# Redesigning an antibody Fv against Q10081

Target sequence (UniProt Q10081): MSNLEFVYKYFNSLDVKELYDIYLLRTNVFVVEQKCAYPEVDEIDLKCGHLMLRNANGKLVAYARLIPEQQQTVRIGRVVVDPDERKNGYGRKLMLQALETSKQEFSSSKTFVLSSQEYAQPLYRSVGFKKCSDAYLEDGIPHVEMRLEL

Starting Fv: VH: EVQLLESGGGLVQPGGSLRLSCAASGFTFSSYAMSWVRQAPGKGLEWVSSISGSGGETYYADSVKGRFTISRDNSKNTLYLQMNSLRAEDTAVYYCARGEDYGYTYYHMDVWGQGTTVTVSS VL: QAVLTQPASLSASPGASASLTCTLRSGINVGTYRIYWYQQKPGSPPQYLLRYKSDSDKQQGSGVPSRFSGSKDASANAGILLISGLQSEDEADYYCMIWYSSAWVFGGGTKLTVL

Computed backbone of the complex, before any changes:
């Protein structure tokens, strides 16, 4: 029995509790766990969609932001699964829903891109993304660009 | 005050061409996607075409693909619809409508013009 | 088969409620779609009323009275526009709309008569 709920909202439609839950999850993982001491909150948050996965208890268990870019492209960023909820397949479910939601919310979405750390590449490959750059540093951490064409 | 004013409608024979214009005022035109929606006499609404704020992305209903071209001139705050190879079923009131260019989360037709009438008849 | 189906007409009394349905084609799940609603009075362009995906993902149009609300009936695979406290000025055509298959798609519209 799955009582998972995806909620998608553009920034201006988020309520304060949703925003709190998003930033709590992102900072706990990216800043605290991964030790990235760079500004986690940025202006992109104001101009993008926010995809939330909640479990039956209402806990935010996974999150991504969906950023429309030019040339029929959507960037998926800040992909995160709550550490206590890992190994439940939520990362894959989140990515599949991100693709579906982008097609509904951004009618031009034919190309999907993301910046991936090494450990996350297997997840993105499992939903069809392919590496398309050499490694580069983002906030001091090696990343590669990955792309999916529909 | 946001205003959209369509023009260029008229009577045209089947196979003919017509260009519609929509003059926009009261907002930063280049920041908004724009759409054309039509309504045949006594019938419902039919989406025709949309264009992104920059003009870089265009979308068409299947019924008009290859015949109609949406464009915009952001320096003149004007939206256009070039209609070629017109058919009787293209007869309708054509509305210009504004939408926000945040992808399609806020891309709804929130402000509409009064429409311009196109009649395709021999 | 049409992507969205609306009844052609509906009548209701002043002060009552009207429930306007927008049924999605078999194979398309209403739960994953944002349903947009428009009102059109005779001789006028349409006006945006509201959109509804879920209780946590909805929006009322600017100046639209709270007696207009959106919901879904999952068992009927339909979006619902509820108009409570009907007034004579609510007599109009009502259209639903979704983004489907890289196109905006309107339903056929419902003429609401307030008698």
């Amino acid at each position: 029995m799955s009582n998972l709920e995806f909620v998608y909202k553009y920034f201006n439609s988020l309520d304060v509790k949703e925003l709190y839950d998003i930033y709590l999850l992102r900072t706990n993982v990216f800043v605290v766990e991964q030790k990235c001491a760079y500004p986690e909150v940025d202006e992109i948050d104001l101009k993008c969609g926010h995809l939330m996965l909640r479990n039956a208890n209402g806990k935010l268990v996974a999150y991504a932001r969906l950023i429309p870019e030019q040339q029929q492209t959507v960037r998926i960023g800040r992909v995160v699964v709550d550490p206590d909820e890992r190994k439940n397949g939520y990362g894959r479910k989140l990515m599949l829903q991100a693709l579906e939601t982008s097609k509904q919310e951004f009618s031009s979405s034919k190309t999907f891109v993301l910046s991936s750390q090494e450990y996350a590449q297997p997840l993105y490959r499992s939903v069809g993304f392919k590496k398309c750059s050499d490694a580069y540093l983002e906030d001091g951490i090696p990343h590669v660009e990955m792309r999916l064409e529909l | 005050e946001v205003q959209l004013l369509e023009s260029g409608g008229g009577l045209v024979q089947p196979g003919g061409s017509l260009r519609l214009s929509c003059a926009a005022s009261g907002f930063t035109f280049s920041s908004y996607a724009m759409s054309w929606v039509r309504q045949a006499p006594g019938k419902g609404l039919e989406w025709v075409s949309s264009i992104s704020g920059s003009g870089g992305e265009t979308y068409y209903a299947d019924s008009v693909k290859g015949r109609f071209t949406i464009s915009r001139d952001n320096s003149k705050n004007t939206l256009y619809l070039q209609m070629n190879s017109l058919r009787a079923e293209d007869t309708a009131v054509y509305y210009c409508a504004r939408g926000e260019d945040y992808g399609y989360t806020y891309y709804h037709m929130d402000v509409w013009g009064q429409g311009t009438t196109v009649t395709v008849s021999s | 088969q049409a992507v969205l189906t609306q009844p052609a007409s509906l009548s209701a009394s002043p002060g009552a409620s009207a429930s306007l349905t927008c049924t999605l084609r078999s194979g398309i799940n209403v739960g994953t779609y944002r349903i947009y609603w428009y009102q059109q009075k005779p001789g006028s362009p349409p006006q945006y009323l509201l959109r509804y995906k879920s209780d946590s993902d909805k929006q009322q149009g600017s100046g639209v009275p709270s007696r207009f609300s959106g919901s879904k009936d999952a068992s009927a695979n339909a979006g619902i526009l509820l108009i409570s406290g009907l007034q004579s000025e609510d007599e109009a055509d009502y259209y639903c709309m979704i983004w489907y298959s890289s196109a905006w798609v309107f339903g056929g519209g419902t003429k609401l008569t307030v008698l």

The site on Q10081 comprised a helix face from Gln97 to Glu105 and the following loop, Phe106 to Lys110, with Lys9, Pro68, Gln72 and Leu150 among their neighbors. All structures and binding effects described here were computed, not measured. Numbering is sequential along each chain.

Each mutant was built on the reference, meaning the best design up to that point. The starting Fv, which could not be placed reliably on the target, was the first reference.

## The light-chain loops and CDR-H3

The first mutant, light-chain Ser102Tyr in CDR-L3, was predicted to bind far more tightly and became the reference. The Fv now had a defined pose, in which the tyrosine lay against target Ser109 and Lys110 and hydrogen-bonded to the Ser109 backbone. Tyrosine offers a broad ring and holds its hydroxyl much farther out than serine, which plausibly let it reach this loop.

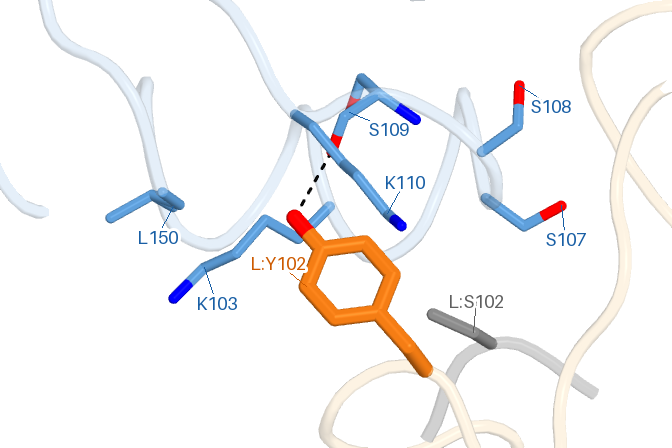
Light-chain Ser102Tyr, with the old side chain in gray, the new one in orange, and target residues including Ser109 and Lys110 in blue. In every panel, a dashed line is a polar contact in that particular model; the description keeps to bonds found in a majority of the models.

Combining heavy-chain Tyr106His with light-chain Thr32Ile, Tyr33Lys and Tyr102Asn gave a far poorer predicted binder, with no reliable pose. In the reference, CDR-L1 residues Thr32 and Tyr33 had hydrogen-bonded to target Gln97 and Glu100, respectively, and both had rested on Glu100. The swaps removed their hydroxyls, the CDR-L3 ring, and a CDR-H3 tyrosine that had grazed target Ser107 and Ser108. Any of these losses could have mattered.

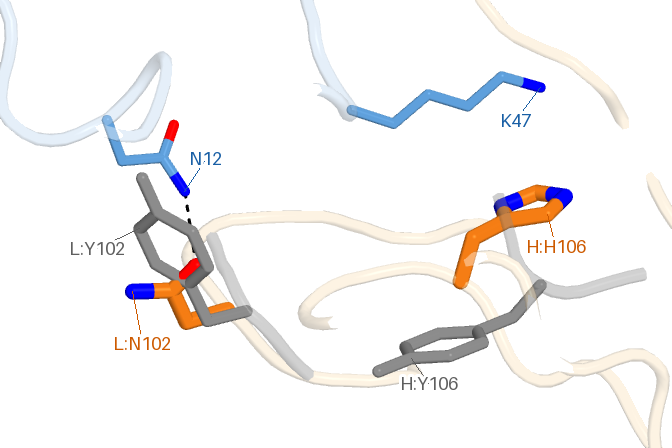
Light-chain Tyr102Asn and heavy-chain Tyr106His near target Asn12 and Lys47, with the old binder overlaid on the new pose.

Heavy-chain Tyr106Thr with light-chain Thr32His and Arg34Leu was strongly disfavored by the calculation, and the pose again became uncertain. Arg34 in CDR-L1 had formed a salt bridge with target Glu105, which leucine cannot do. That was a plausible cost, though it could not be separated from the other two swaps.

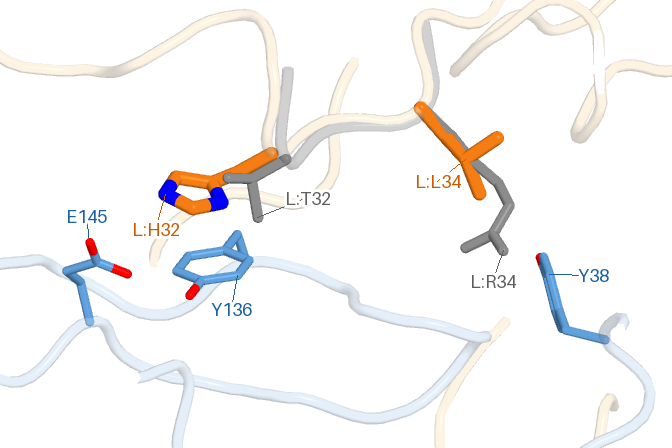
Light-chain Thr32His and Arg34Leu near target Tyr38, Tyr136 and Glu145, with the old binder overlaid on the new pose.

Heavy-chain Gly99Thr, Glu100Ile and Tyr102Thr in CDR-H3, together with the light-chain reversion Tyr102Ser, produced a far better predicted binder, and all four were carried forward. The three heavy-chain positions had no lasting target contact before or after, and the reversion gave up the contacts with target Ser109 and Lys110.

Elsewhere, heavy-chain Glu57 gained a salt bridge to target Lys110, and heavy-chain Thr105 settled against target Glu105. Heavy-chain Tyr104 lost a backbone hydrogen bond to target Ser107, and light-chain Tyr33 came off target Gln104. A reshaped CDR-H3 might explain the gain, but no single swap could be credited.

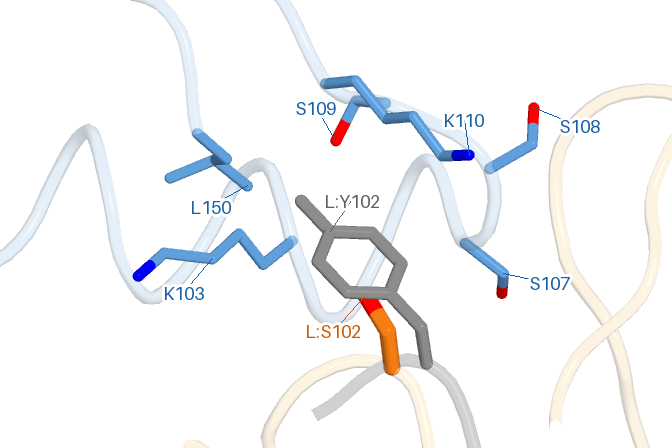
Light-chain Tyr102Ser beside target Lys103, Ser107 to Lys110, and Leu150.

## CDR-H2 and the contacts along the helix

With heavy-chain Ser54Tyr, Gly56Asp and Glu57Asn in CDR-H2, predicted binding was about the same, so the reference stayed. Position 54 still made no stable contact, while the new aspartate brushed target Gln72. Position 57 exchanged its packing on Gln72 and its salt bridge to target Lys110 for a hydrogen bond to Gln72, apparently an even trade overall.

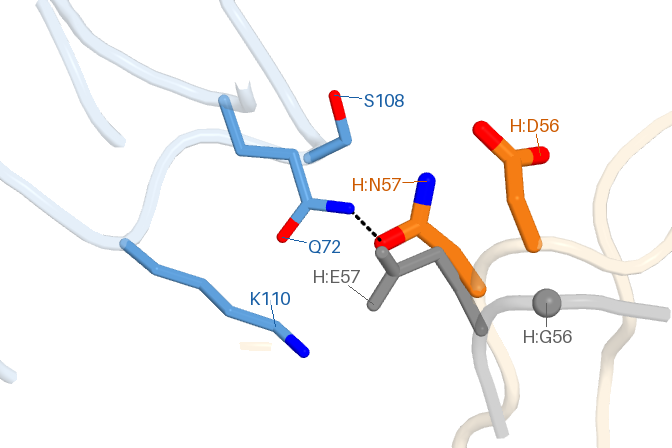
Heavy-chain Glu57Asn and Gly56Asp with target Gln72, Ser108 and Lys110.

The single swap light-chain Thr32Asn was predicted to bind far more weakly. Asparagine kept the hydrogen bond to target Gln97 and added one from its backbone to Gln104, but neither it nor light-chain Tyr33 now packed against target Glu100. Farther away, heavy-chain Glu57 lost its salt bridge and heavy-chain Tyr106 its backbone bond to target Ser107, although heavy-chain Tyr59 gained bonds to target Ser107 and Ser108. Threonine's compact, branched shape probably helped seat the Fv on the helix in a way that new hydrogen bonds could not replace.

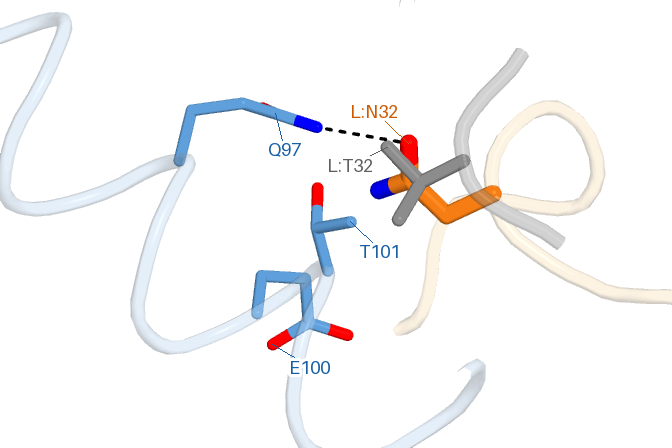
Light-chain Thr32Asn with target Gln97, Glu100 and Thr101.

The calculation heavily disfavored heavy-chain Tyr106Asn paired with light-chain Lys53Tyr, and found no dependable placement. The tyrosine had lain against target Ser107 and bonded to it through its own backbone, while the CDR-L2 lysine had formed a salt bridge with target Glu105. The mutant thus lacked both a packing surface and a complementary charge.

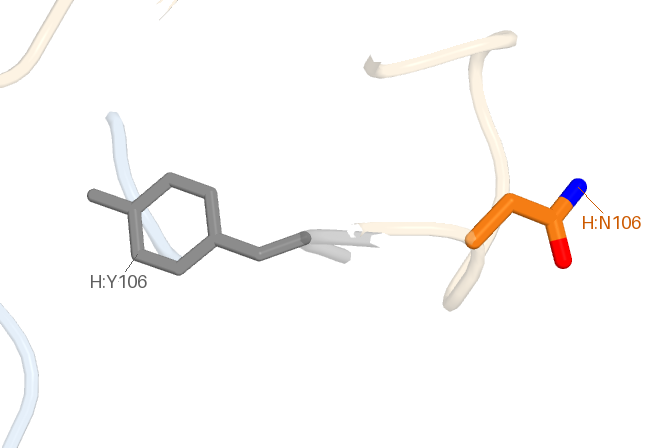
Heavy-chain Tyr106Asn, with the old binder overlaid on the new pose and no target residue near enough to draw.

A mutant with heavy-chain Gly56Asp and Glu57Ser was predicted to bind slightly better and became the reference. Aspartate lightly touched target Gln72, where glycine had made no lasting contact. Serine hydrogen-bonded to Gln72, replacing glutamate's packing there and its salt bridge to target Lys110. As with the earlier asparagine, a short polar residue seemed sufficient, at least beside heavy-chain Asp56.

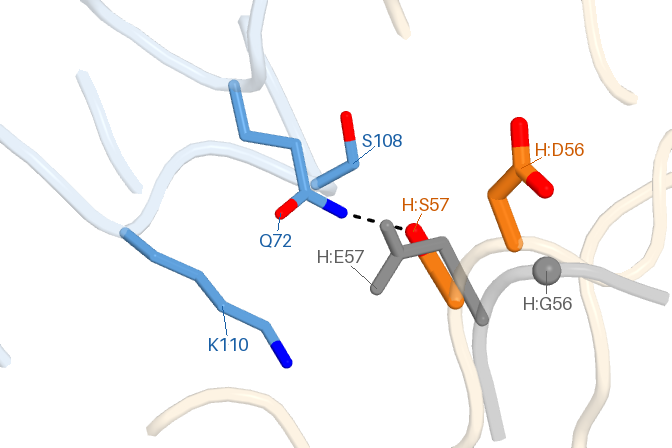
Heavy-chain Glu57Ser and Gly56Asp with target Gln72, Ser108 and Lys110.

## CDR-L3, CDR-L2 and the edges of the site

Heavy-chain Ile100Glu and Tyr107Trp plus light-chain Ser102Leu made a much poorer predicted binder. Neither heavy-chain position engaged the target before or after. Leucine packed against target Leu150, which serine had only grazed, heavy-chain Tyr104 gained backbone bonds to target Ser108, and light-chain Tyr33 regained target Gln104. These added contacts did not explain the drop.

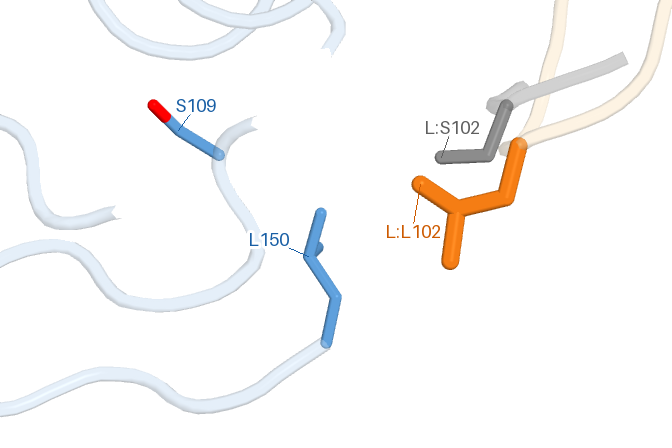
Light-chain Ser102Leu with target Ser109 and Leu150.

Heavy-chain Ser50Ile and Ile100Glu with light-chain Ser102Tyr left predicted binding essentially unchanged, and were not kept. The tyrosine lay against target Lys103, Ser109, Lys110 and Leu150 and bonded to the Ser109 backbone, while both heavy-chain positions remained without steady contacts. Heavy-chain Tyr59 gained bonds to the target backbone at Ser107 and Ser108, but heavy-chain Ser57 lost its bond to target Gln72, perhaps offsetting the gains.

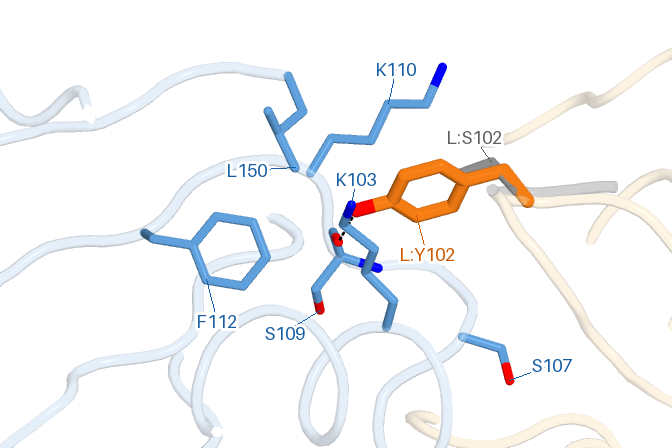
Light-chain Ser102Tyr among target residues including Lys103, Ser109, Lys110 and Leu150.

Light-chain Asn29Tyr in CDR-L1 and Ser56Tyr in CDR-L2 were together disfavored by the calculation. Neither original residue had a stable target contact. Tyr29 skimmed target Gln97 and Tyr56 leaned on target Lys9, but light-chain Tyr33 lost its packing on target Glu100. Extra bulk at the rim may have shifted CDR-L1 on the helix.

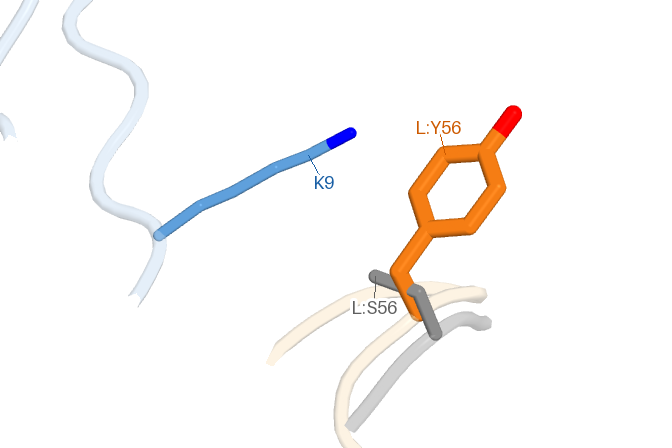
Light-chain Ser56Tyr with target Lys9.

With light-chain Ser56Glu and Asp57Arg, the Fv was predicted to bind far worse and had no trustworthy pose. Ser56 had made no steady contact, and Asp57 had sat near the like-charged target Glu105, so reversing its charge looked attractive on paper. The aspartate may have helped organize light-chain Arg34 and Lys53 around Glu105, or the new glutamate may have been the problem.

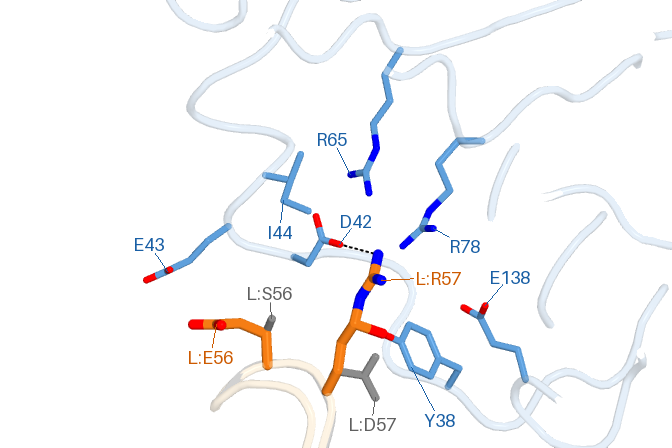
Light-chain Asp57Arg and Ser56Glu near target residues including Asp42, Glu43 and Arg65, with the old binder overlaid on the new pose.

Light-chain Ser101Asp and Ser102Leu in CDR-L3 were neither favored nor disfavored, and the reference stood. Position 101 still had no lasting contact, and leucine only brushed target Leu150, as serine had. Heavy-chain Tyr59 gained packing on target Lys110 and the CDR-H3 backbone bonded to target Ser108, but heavy-chain Tyr104 left target Phe106.

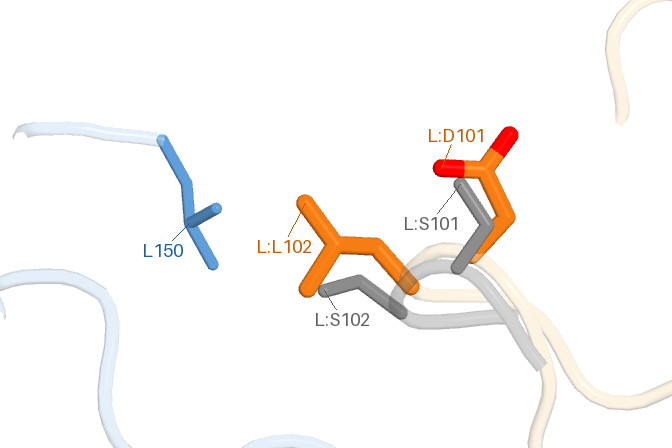
Light-chain Ser102Leu and Ser101Asp with target Leu150.

Heavy-chain Ser50Leu and Ile100Glu with light-chain Ser102Tyr gave a better predicted binder, which became the reference. Where serine had just reached target Leu150, tyrosine packed against Lys103, Ser109 and Leu150 and bonded to the Ser109 backbone. Heavy-chain Tyr59 also gained packing on target Ser108, though neither swapped heavy-chain position held a target contact.

This mutant differed from the earlier Ser50Ile combination only in having leucine at that CDR-H2 position. Leucine's advantage was therefore probably indirect, perhaps supporting the loop so that heavy-chain Ser57 kept its bond to target Gln72.

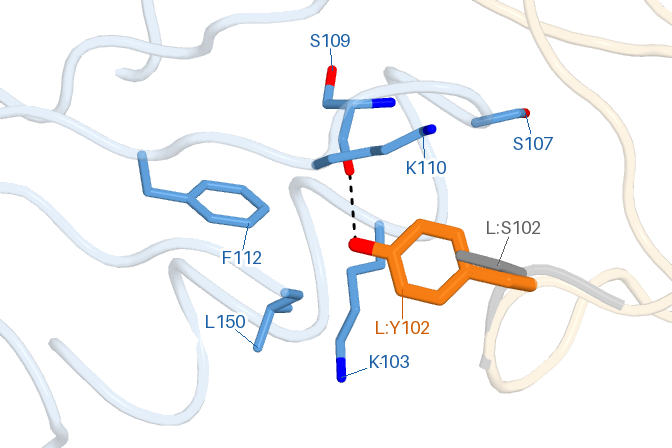
Light-chain Ser102Tyr with target residues including Lys103, Ser109, Phe112 and Leu150.

## CDR-H3 and the CDR-L2 rim

The mutant carrying heavy-chain Tyr106Ser and light-chain Ser56Tyr was predicted to bind much more weakly. Serine preserved the backbone bond to target Ser107 but lost the ring's packing. Light-chain position 56 went from grazing target Lys9 and Ser13 to resting on Lys9, and light-chain Tyr33 again lost its packing on target Glu100. Both swaps could have contributed.

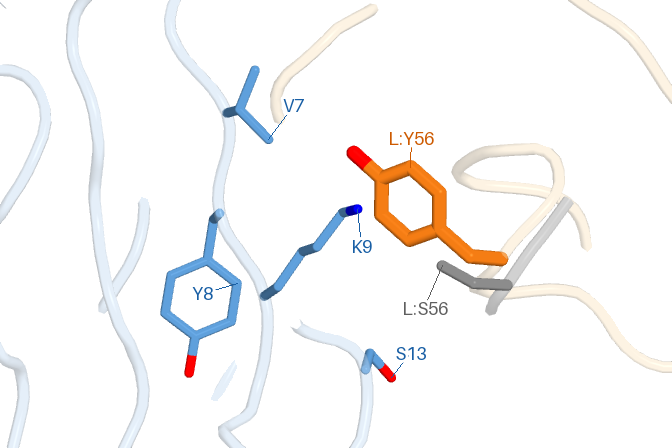
Light-chain Ser56Tyr with target Val7, Tyr8, Lys9 and Ser13.

Heavy-chain His108Tyr alone made a poorer predicted binder. Neither side chain had a stable target contact, so the contacts offered no explanation. The larger ring might have disturbed CDR-H3 from within.

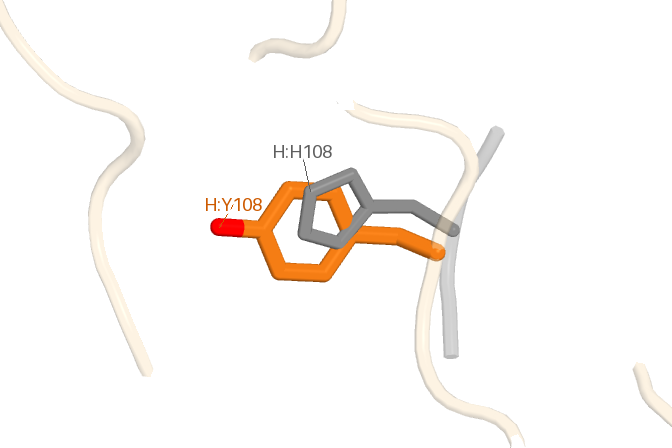
Heavy-chain His108Tyr, with no target residue near enough to draw.

## The interface as a whole

The best design was the reference that introduced heavy-chain Leu50, and it was predicted to bind far better than the start. It carried heavy-chain Ser50Leu, Gly56Asp, Glu57Ser, Gly99Thr and Tyr102Thr, plus light-chain Ser102Tyr.

Final Fv: VH: EVQLLESGGGLVQPGGSLRLSCAASGFTFSSYAMSWVRQAPGKGLEWVSLISGSGDSTYYADSVKGRFTISRDNSKNTLYLQMNSLRAEDTAVYYCARTEDTGYTYYHMDVWGQGTTVTVSS VL: QAVLTQPASLSASPGASASLTCTLRSGINVGTYRIYWYQQKPGSPPQYLLRYKSDSDKQQGSGVPSRFSGSKDASANAGILLISGLQSEDEADYYCMIWYSYAWVFGGGTKLTVL

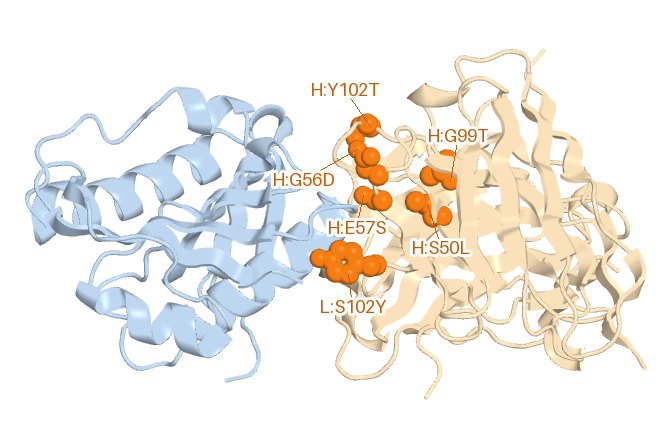
The final complex, with the target in pale blue, the binder in pale orange, and side chains changed from the start as orange spheres.

Along the target helix, the predictions favored light-chain Thr32 and Tyr33, which combined hydrogen bonding with close packing around target Gln97 and Glu100. They also favored designs retaining positive side chains at light-chain 34 and 53, opposite target Glu105.

Around the target loop, the favored design used aromatic packing and backbone hydrogen bonds. Heavy-chain Tyr104 covered target Pro68 and Phe106, heavy-chain Tyr106 and light-chain Trp99 met target Ser107, and heavy-chain Tyr59 met target Ser108. Light-chain Tyr102 spanned target Lys103, Ser109 and Leu150, though its value appeared to depend on the heavy-chain background. A small polar residue at heavy-chain 57 suited target Gln72, and leucine was preferred to isoleucine at heavy-chain 50.

The predictions disfavored tyrosine at heavy-chain 108 and every mutant that replaced heavy-chain Tyr106 or enlarged light-chain Ser56, although those two positions were never changed alone. They also consistently disfavored gaining contacts at the expense of CDR-L1 packing on target Glu100.